# Side-chain substitutions in a minibinder against archaeal Gar1

An exposed β-sheet on which nonpolar and charged side chains sit side by side poses a double problem: a binder must cover the former while replacing the water it strips from the latter. The site considered here, on the H/ACA RNA-protein complex protein Gar1 from a Candidatus Bathyarchaeota archaeon, is such a surface, bordered by loops.

Target sequence: MSSFFYPSFWCRDMSLKKIGQILHSGPGNKAIAKVDAPLNLGATVFDIRKKPIGVVLDVFGPVSSPYVEIEVKGRNPEKLVNYQIFAPSKSRHIKVKGRKK

Starting sequence of the 88-residue minibinder: QNLELEVSESNYKGIKRKSYDFEYDENIFIYIKISKEGDKETYDIYVILLDKELVIPIPYDSKIKIKSEKDAKEIAKEVLNEVLKLLQ

This is the structural model for those sequences.
């Protein structure tokens, strides 16, 4: 039963799209990523193996080049630098703070 | 130093945030965020260098409170000055 919940189930159950890349760790078990569009606060982000990394805490930066702050869960944020990140397409509909540019 | 400023506030699941987004030019941005959850107050400062696709977290001593836009602007000016020296 446990082997059925390994990556093949997650691939089948989710349509994850590449949304950006982790550029840096942040204080307090956080990672900062550059993303191609703002994400919903609380949205789960995933790595290339479709494993959860954590949840979006904040969105900042210019509208044309948004960044997200991720609360990392159960992993070391410093080891996630340069990871590509993925999220479901529906995670991109929130209005977020930031400046228009 | 000429910094354009945008101030925003948010409240998400009991975390109150106030953010000062400073723009020096089309490439250099300084983001100062104050987050309050109950009695806990944290400060996050990020420099964004768009042309280099870099974000640089800046350490900040939380003993010195950021109470106003003036405080945030003074910090942003100091951070900007250091960034500009490194880019020479």
């Amino acid at each position: 039963m446990s082997s059925f919940f390994y990556p093949s189930f997650w691939c089948r159950d989710m349509s994850l799209k590449k949304i950006g890349q982790i550029l840096h760790s942040g204080p307090g078990n956080k990672a900062i990523a550059k993303v191609d569009a703002p994400l919903n606060l609380g949205a789960t982000v995933f790595d290339i193996r479709k494993k959860p990394i954590g949840v979006v805490l904040d969105v900042f930066g210019p509208v044309s080049s948004p960044y997200v702050e991720i609360e990392v869960k159960g992993r070391n944020p410093e080891k996630l630098v340069n990871y590509q990140i993925f999220a479901p397409s529906k995670s991109r509909h929130i209005k977020v703070k930031g400046r228009k540019k | 130093q000429n910094l354009e400023l945008e101030v925003s506030e948010s409240n998400y699941k009991g975390i109150k945030r106030k953010s000062y987004d400073f723009e020096y030019d089309e490439n250099i941005f300084i983001y100062i965020k104050i987050s309050k959850e109950g009695d806990k107050e944290t400060y996050d400062i990020y420099v964004i260098l768009l042309d280099k696709e870099l974000v640089i977290p800046i350490p900040y001593d939380s003993k010195i409170k950021i109470k106003s836009e003036k405080d945030a602007k003074e910090i942003a000016k100091e951070v900007l000055n250091e960034v500009l020296k490194l880019l020479q």

Nothing here is assayed; all structures and effects on binding are model predictions. Each step modifies the parent sequence, meaning the best design up to that point, and substitutions always refer to the binder.

## 1. Tyr12Asp and Leu50Gln

The Tyr12Asp/Leu50Gln variant is predicted to bind the target worse. In the parent sequence, Tyr12 on strand 1 lies against target Leu41 and hydrogen-bonds to its backbone, while loop residue Leu50 meets target Pro62 and Tyr67. The variant cannot be placed reliably. Both substitutions put polar groups at nonpolar contacts, so either could be responsible, and neither is kept.

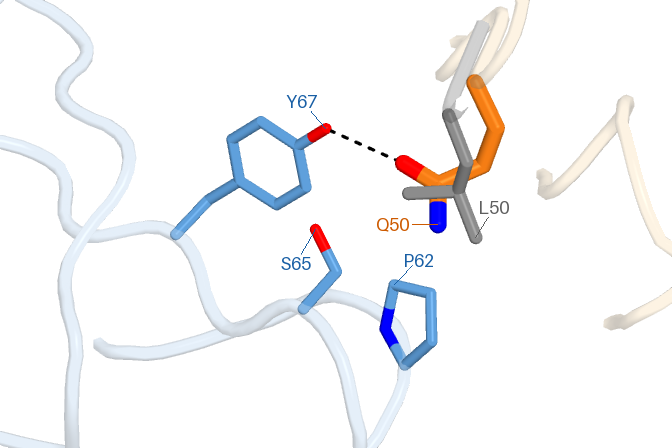
Leu50Gln near target Pro62, Ser65 and Tyr67, with the old side chain gray, the new one orange and target residues blue. Here and below, any dashes link polar atoms that lie close in one sampled model; the text counts only contacts that most of the models share.

## 2. Leu50Phe and Glu53Lys

With Leu50Phe and Glu53Lys, the modelled association seems to deteriorate. Binder Glu53, on strand 5, only grazes target Leu23 and Lys34, and the variant's contacts are uncertain. Lysine might be repelled by target Lys34, or phenylalanine might fit poorly beside target Pro62 and Tyr67. The parent sequence stands.

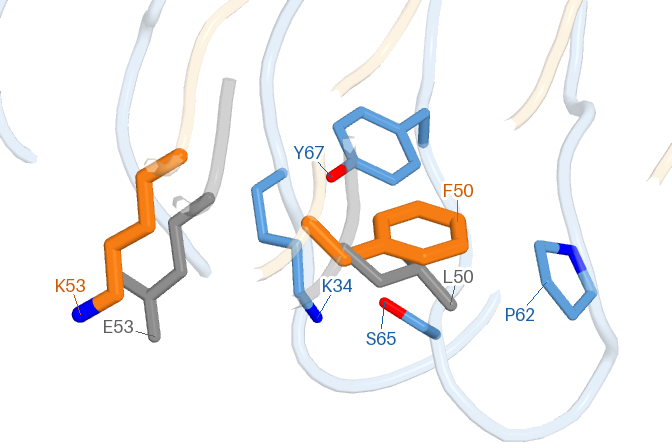
Leu50Phe and Glu53Lys with target Lys34, Pro62 and Tyr67.

## 3. Tyr31Phe and Ile48Phe

For Tyr31Phe with Ile48Phe, the model expects binding to fall. Binder Tyr31, on strand 3, hydrogen-bonds to target Asp58 and Lys97 and rests against target Phe60. Binder Ile48, on strand 4, contacts target Phe60 and Tyr67. No dependable geometry emerges, but losing the hydroxyl or crowding the aromatic patch could each be costly. Both substitutions are dropped.

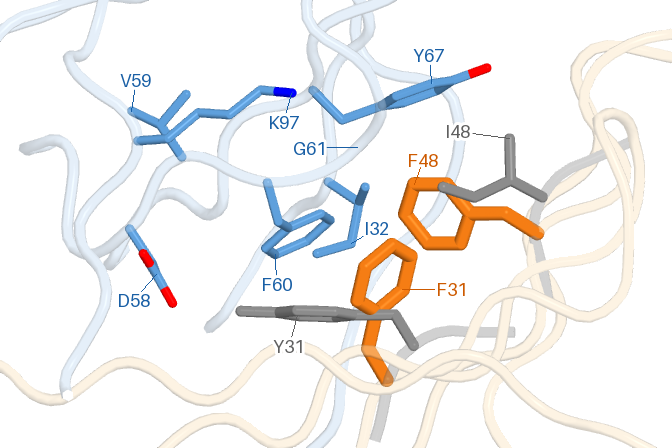
Tyr31Phe and Ile48Phe with target Asp58, Phe60, Tyr67 and Lys97.

## 4. Ser10Glu and Tyr31Asp

Ser10Glu with Tyr31Asp greatly weakens predicted binding. Binder Ser10, on strand 1, has no persistent target contact, so suspicion falls on position 31, where aspartate removes the ring and would bring negative charge near target Asp58. This remains an inference, since the substitutions are paired and the variant's placement is unreliable. Neither is retained.

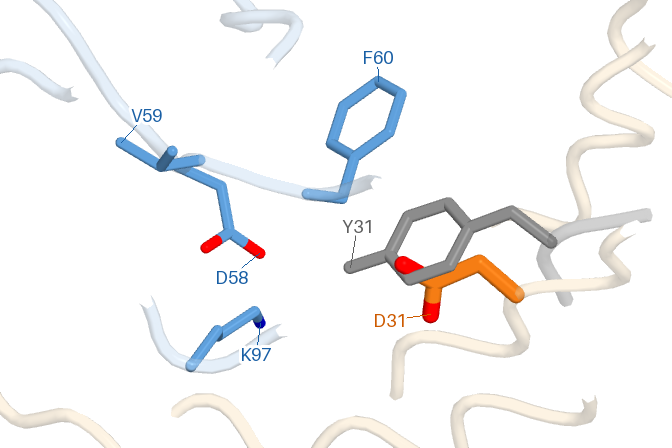
Tyr31Asp with target Asp58, Phe60 and Lys97.

## 5. Phe29Tyr

The computed complex bearing Phe29Tyr is likely tighter than that of the parent sequence. On binder strand 3, phenylalanine touches target Pro62 and Arg99, whereas tyrosine keeps only the proline contact. A hydroxyl may suit this position beside a target loop, but the contacts do not explain the gain. Phe29Tyr is carried forward.

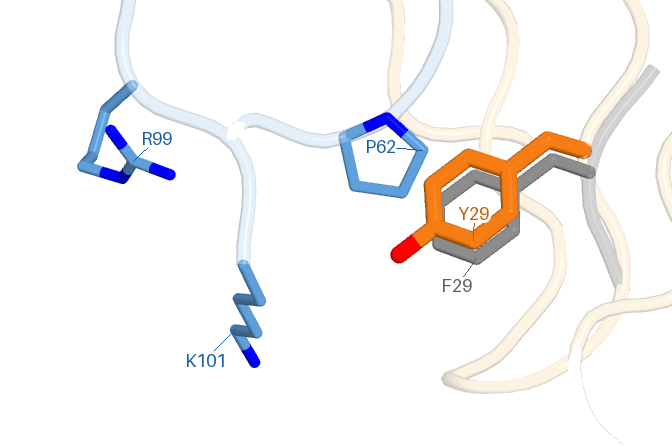
Phe29Tyr with target Pro62, Arg99 and Lys101.

## 6. Tyr31Lys and Val55Lys

For Tyr31Lys with Val55Lys, predicted binding deteriorates sharply relative to the new parent sequence. Binder Val55, on strand 5, covers target Leu23 and Ile32, while binder Tyr31 engages target Asp58 and Phe60. The variant has no trustworthy binding mode. Although lysine could in principle pair with that aspartate, charges at these largely nonpolar contacts probably cost too much to desolvate. The pair is discarded.

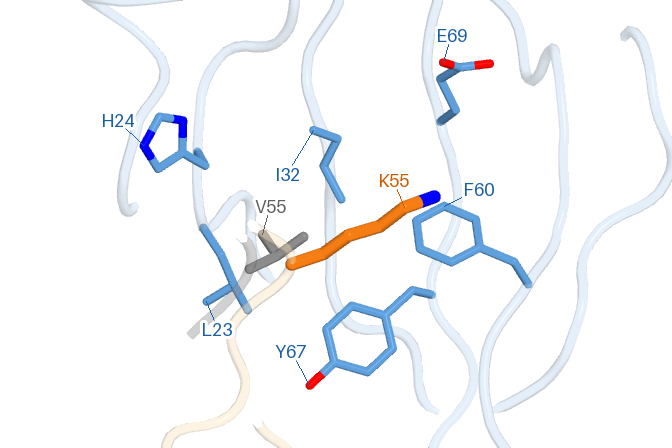
Val55Lys, with the variant superimposed on the earlier design's pose, near target Leu23, Ile32 and Tyr67.

## 7. Lys33His and Tyr46Met

The Lys33His/Tyr46Met variant is predicted to bind far worse. Binder Lys33, on strand 3, forms salt bridges with target Asp58 and Glu69. Binder Tyr46, on strand 4, hydrogen-bonds to the same glutamate and lies across target Ile32 and Phe60. The new contacts cannot be assigned, but a mostly neutral histidine and a methionine seem unlikely to sustain this polar network. The parent sequence is unchanged.

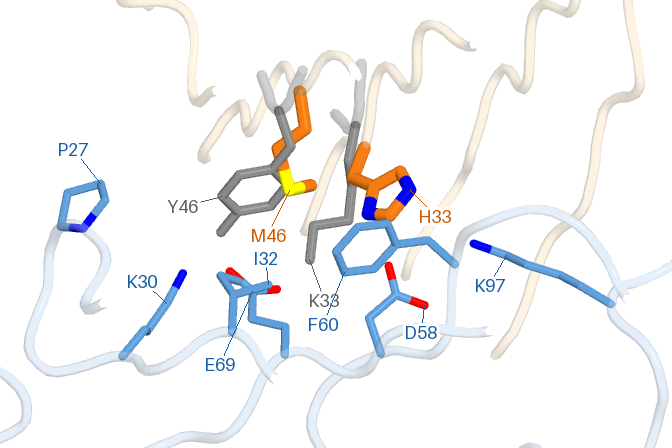
Lys33His and Tyr46Met with target Ile32, Asp58, Phe60 and Glu69.

## 8. Asp44Gln and Pro57Lys

With Asp44Gln and Pro57Lys, the modelled association seems to deteriorate severely. Binder Asp44, on strand 4, pairs with target Lys30 despite lying near target Glu69, and binder Pro57, on strand 5, touches target His24. The variant's orientation is unresolved. Removing the acid forfeits a salt bridge, and the added lysine may compound this by repelling target Lys30. Neither substitution is adopted.

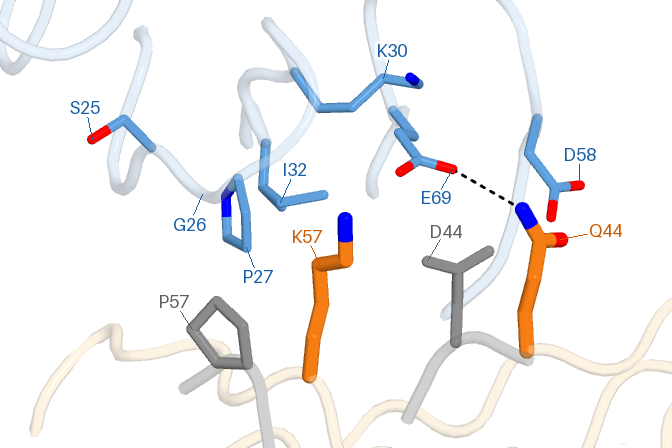
Asp44Gln and Pro57Lys with target Pro27, Lys30 and Glu69.

## 9. Lys33Arg and Val55Pro

For Lys33Arg with Val55Pro, the model expects binding to fall steeply. It offers no reliable arrangement of the complex. Arginine preserves the charge facing target Asp58 and Glu69 but changes its shape and reach. Proline lacks a backbone amide hydrogen and may distort binder strand 5 where valine meets target Leu23 and Ile32. Their contributions cannot be separated, and both are set aside.

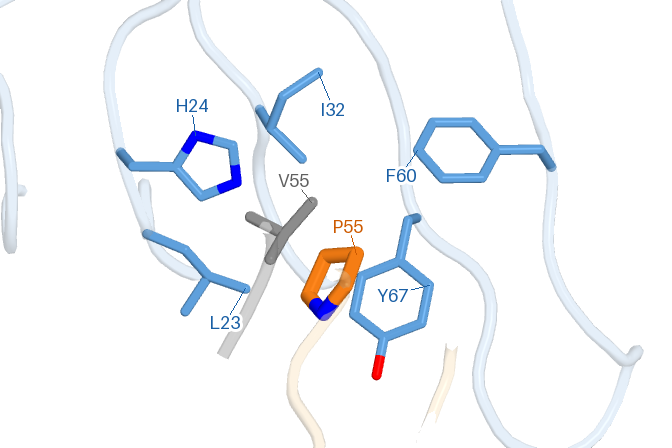
Val55Pro with target Leu23, His24 and Ile32.

## 10. Glu6Ser

Glu6Ser greatly weakens predicted binding. Binder Glu6, on strand 1, lies along target Arg99 and hydrogen-bonds to its backbone. Serine still touches that arginine but bonds to the backbone of target Gly98 and Lys100. Meanwhile, binder Tyr46 trades close packing with target Glu69 for target Pro27. Losing negative charge beside this basic segment plausibly outweighs the new hydrogen bonds. Glutamate stays.

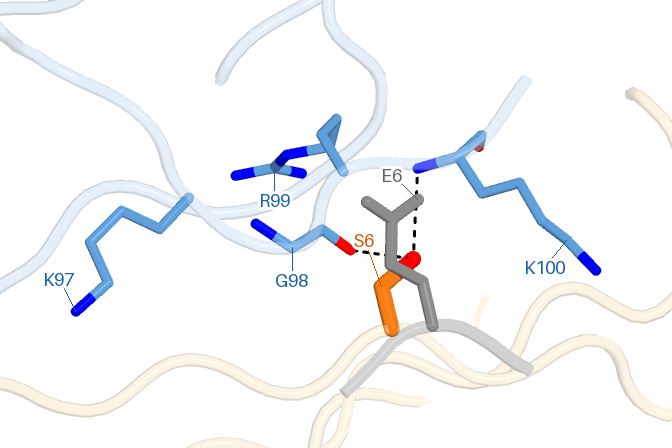
Glu6Ser with target Gly98, Arg99 and Lys100.

## 11. Lys33Met and Tyr46Ser

The computed complex bearing Lys33Met and Tyr46Ser is likely much looser than that of the parent sequence. Its geometry is uncertain, but methionine cannot form salt bridges with target Asp58 and Glu69, and serine is probably too short to cover target Ile32 and Phe60. As in step 7, the two positions change together, so neither is isolated. The variant is dropped.

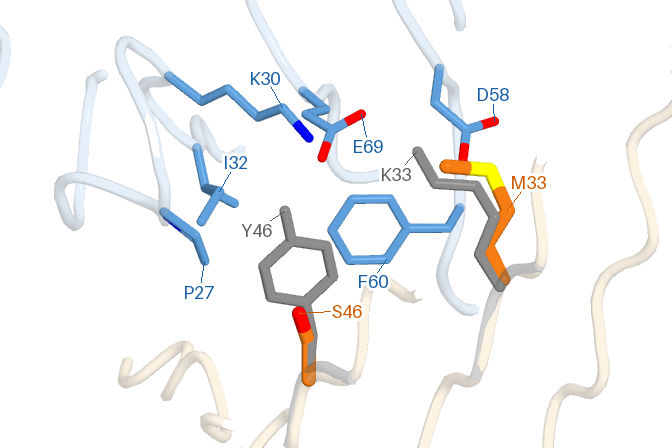
Lys33Met and Tyr46Ser, with the variant superimposed on the earlier design's pose, near target Ile32, Asp58, Phe60 and Glu69.

## 12. Glu6Lys

For Glu6Lys, predicted binding deteriorates sharply relative to the parent sequence. Lysine finds no lasting target contact. Elsewhere, binder Tyr12 and Lys33 lose packing against target Leu41 and Asp58, respectively, and binder Arg17 loses its bond to the backbone of target Leu57. Binder Ser19 gains a hydrogen bond to target Asp58, but binder Lys13 approaches the like-charged target Lys73. Together with step 10, this suggests that position 6 favors an acid, and glutamate is retained.

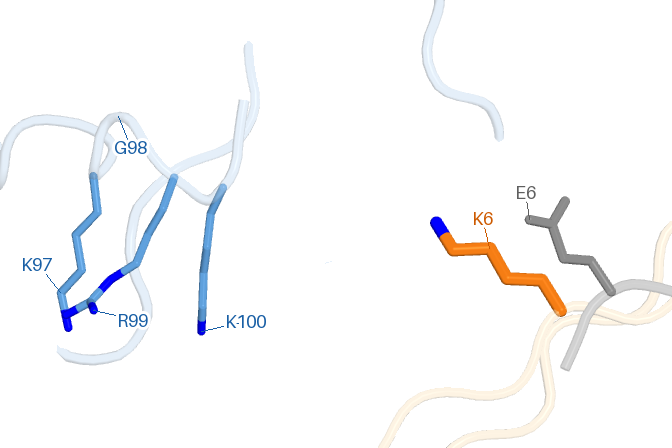
Glu6Lys with target Lys97, Arg99 and Lys100.

## 13. Pro57Ile and Pro59Ile

The Pro57Ile/Pro59Ile variant is predicted to bind the target better. Binder Ile57 keeps the contact with target His24 and also reaches target Pro27, while loop position 59 makes no regular contact before or after. Binder Tyr29 now touches target Phe60 and Gly61 and hydrogen-bonds to the glycine backbone, although binder Tyr12 and Leu50 lose packing against target Gly42 and Tyr67, respectively. Isoleucine may add nonpolar coverage and regularize strand 5, but the credit belongs to the pair. Both enter the parent sequence.

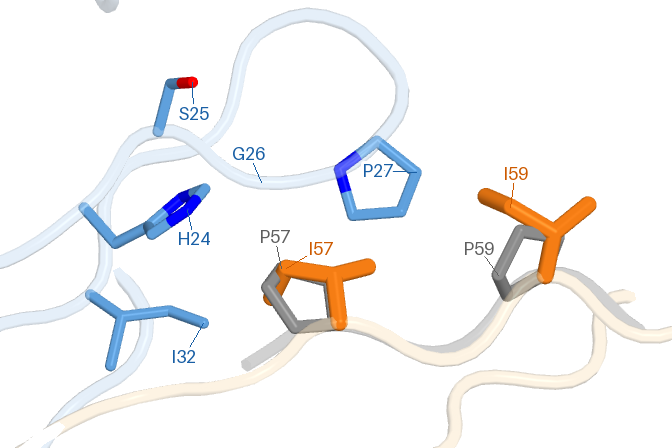
Pro57Ile and Pro59Ile with target His24, Pro27 and Ile32.

## 14. Leu50Ile

With Leu50Ile, the modelled association seems to deteriorate. Both isomers touch target Pro62, and the variant even adds contacts from binder Glu6 to target Gly98 and from binder Val55 to target Tyr67. The contacts therefore do not account for the loss. Branching next to the backbone may suit this loop less well, and leucine is kept.

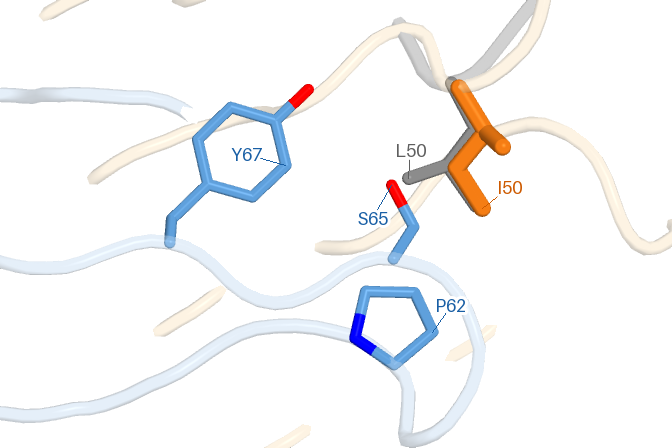
Leu50Ile with target Pro62, Ser65 and Tyr67.

## 15. Asp21Ala

For Asp21Ala, the model expects binding to hold about level. Binder Asp21, on strand 2, only brushes target Gly61, and alanine makes no sustained contact. Binder Tyr29 loses its contact with target Phe60 at no evident cost. The carboxylate appears to contribute little, but without a gain the parent sequence stays as it is.

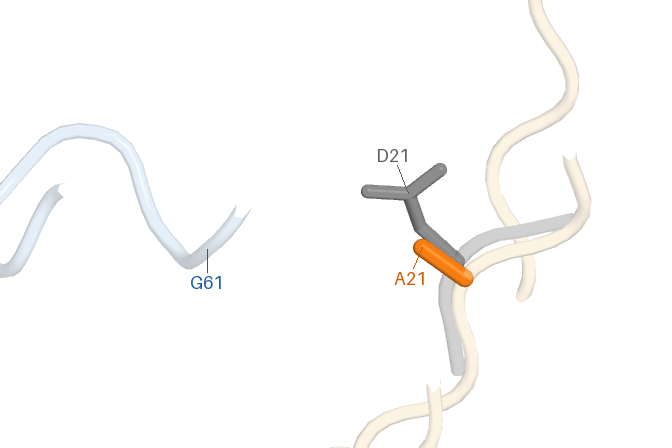
Asp21Ala beside target Gly61.

## 16. Tyr12Phe and Ile48Leu

Tyr12Phe with Ile48Leu strengthens predicted binding. Binder position 12 gives up a hydrogen bond to the backbone of target Gly42, and its ring now nestles against target Gly42 and Leu57 as well as Leu41. Binder Leu48 meets target Phe60 and Tyr67, as isoleucine does. Binder Leu50 and Val55 regain target Tyr67, while binder Tyr29 and Val55 lose target Phe60 and His24, respectively. A better nonpolar fit is a reasonable explanation, though either substitution could supply it. Both are carried forward.

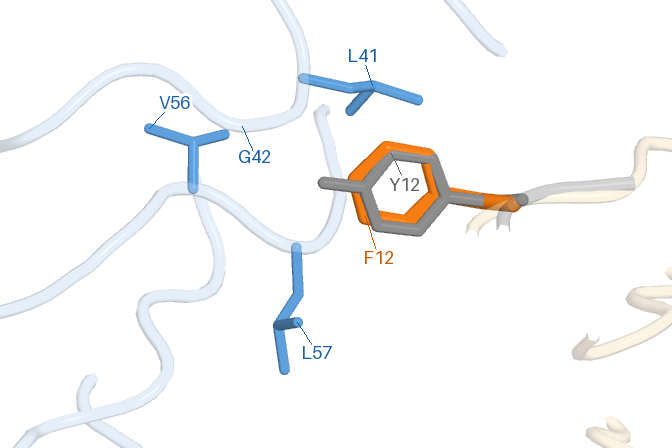
Tyr12Phe with target Leu41, Gly42 and Leu57.

## 17. Asp21Gln and Lys33Arg

The computed complex bearing Asp21Gln and Lys33Arg is likely looser than that of the parent sequence. Binder Gln21 touches target Gly61 and bonds to its backbone, but binder Tyr29 loses those same interactions. Binder Arg33 preserves the salt bridges with target Asp58 and Glu69, yet no longer fits closely against the aspartate and comes near target Lys30. Binder Lys13 also approaches target Lys73, and binder Val55 loses target Tyr67. Competition for the glycine and repulsion between positive charges may both contribute. Neither substitution is kept.

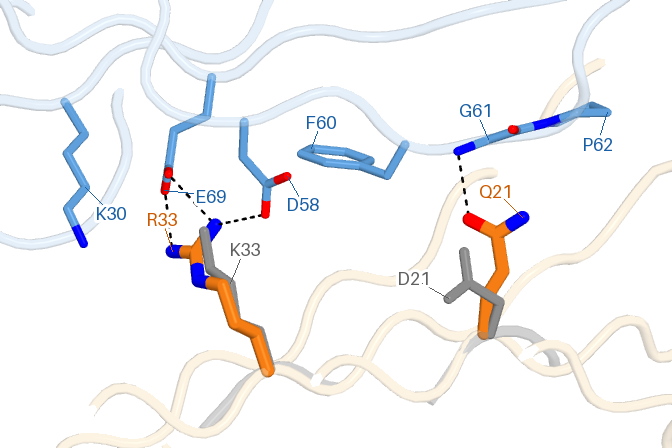
Asp21Gln and Lys33Arg with target Lys30, Asp58, Gly61 and Glu69.

## Final design

The best design overall comes from step 16 and carries Tyr12Phe, Phe29Tyr, Ile48Leu, Pro57Ile and Pro59Ile. It is predicted to bind far better than the starting sequence, through a confidently modelled interface.

Final sequence: QNLELEVSESNFKGIKRKSYDFEYDENIYIYIKISKEGDKETYDIYVLLLDKELVIIIIYDSKIKIKSEKDAKEIAKEVLNEVLKLLQ

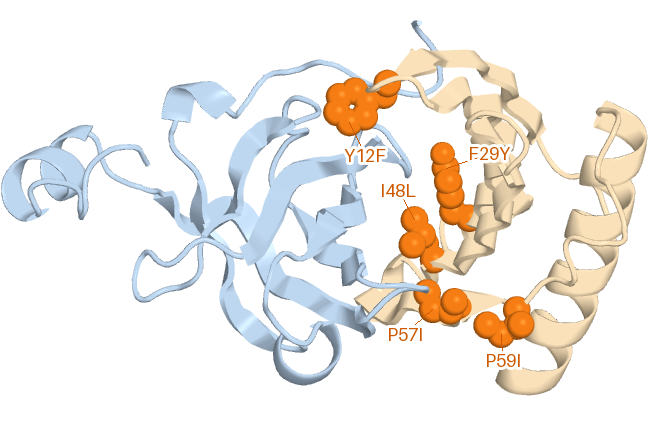
The final complex, with the target pale blue, the binder pale orange and side chains that differ from the start as orange spheres.

## What the predictions favor at this site

The predictions favor aliphatic side chains over the target's nonpolar patch: binder Leu48 against target Phe60 and Tyr67, binder Leu50 against target Pro62 and Tyr67, binder Val55 against target Leu23 and Ile32, and binder Ile57 against target His24 and Pro27. Rings suit the flanks, with binder Phe12 beside target Leu41 and binder Tyr29 beside target Gly61 and Pro62. Of the retained substitutions, only Phe29Tyr is tested alone.

They also favor partners for the target's charges. Binder Tyr31 and Tyr46 combine ring contacts with hydrogen bonds to target Asp58 and Glu69, respectively, and binder Lys33 bridges those acids. Binder Asp44 pairs with target Lys30, and binder Arg17 bonds to the backbone of target Leu57. Glutamate is preferred to serine or lysine at binder position 6, although it is not among the final interface's steady contacts.

The predictions argue against removing these charges or the central tyrosines, placing polar groups at nonpolar contacts, and putting proline at binder position 55, though most of that evidence comes from paired substitutions. Nonpolar character alone appears insufficient, since even the isomer of leucine at binder position 50 lowers predicted binding.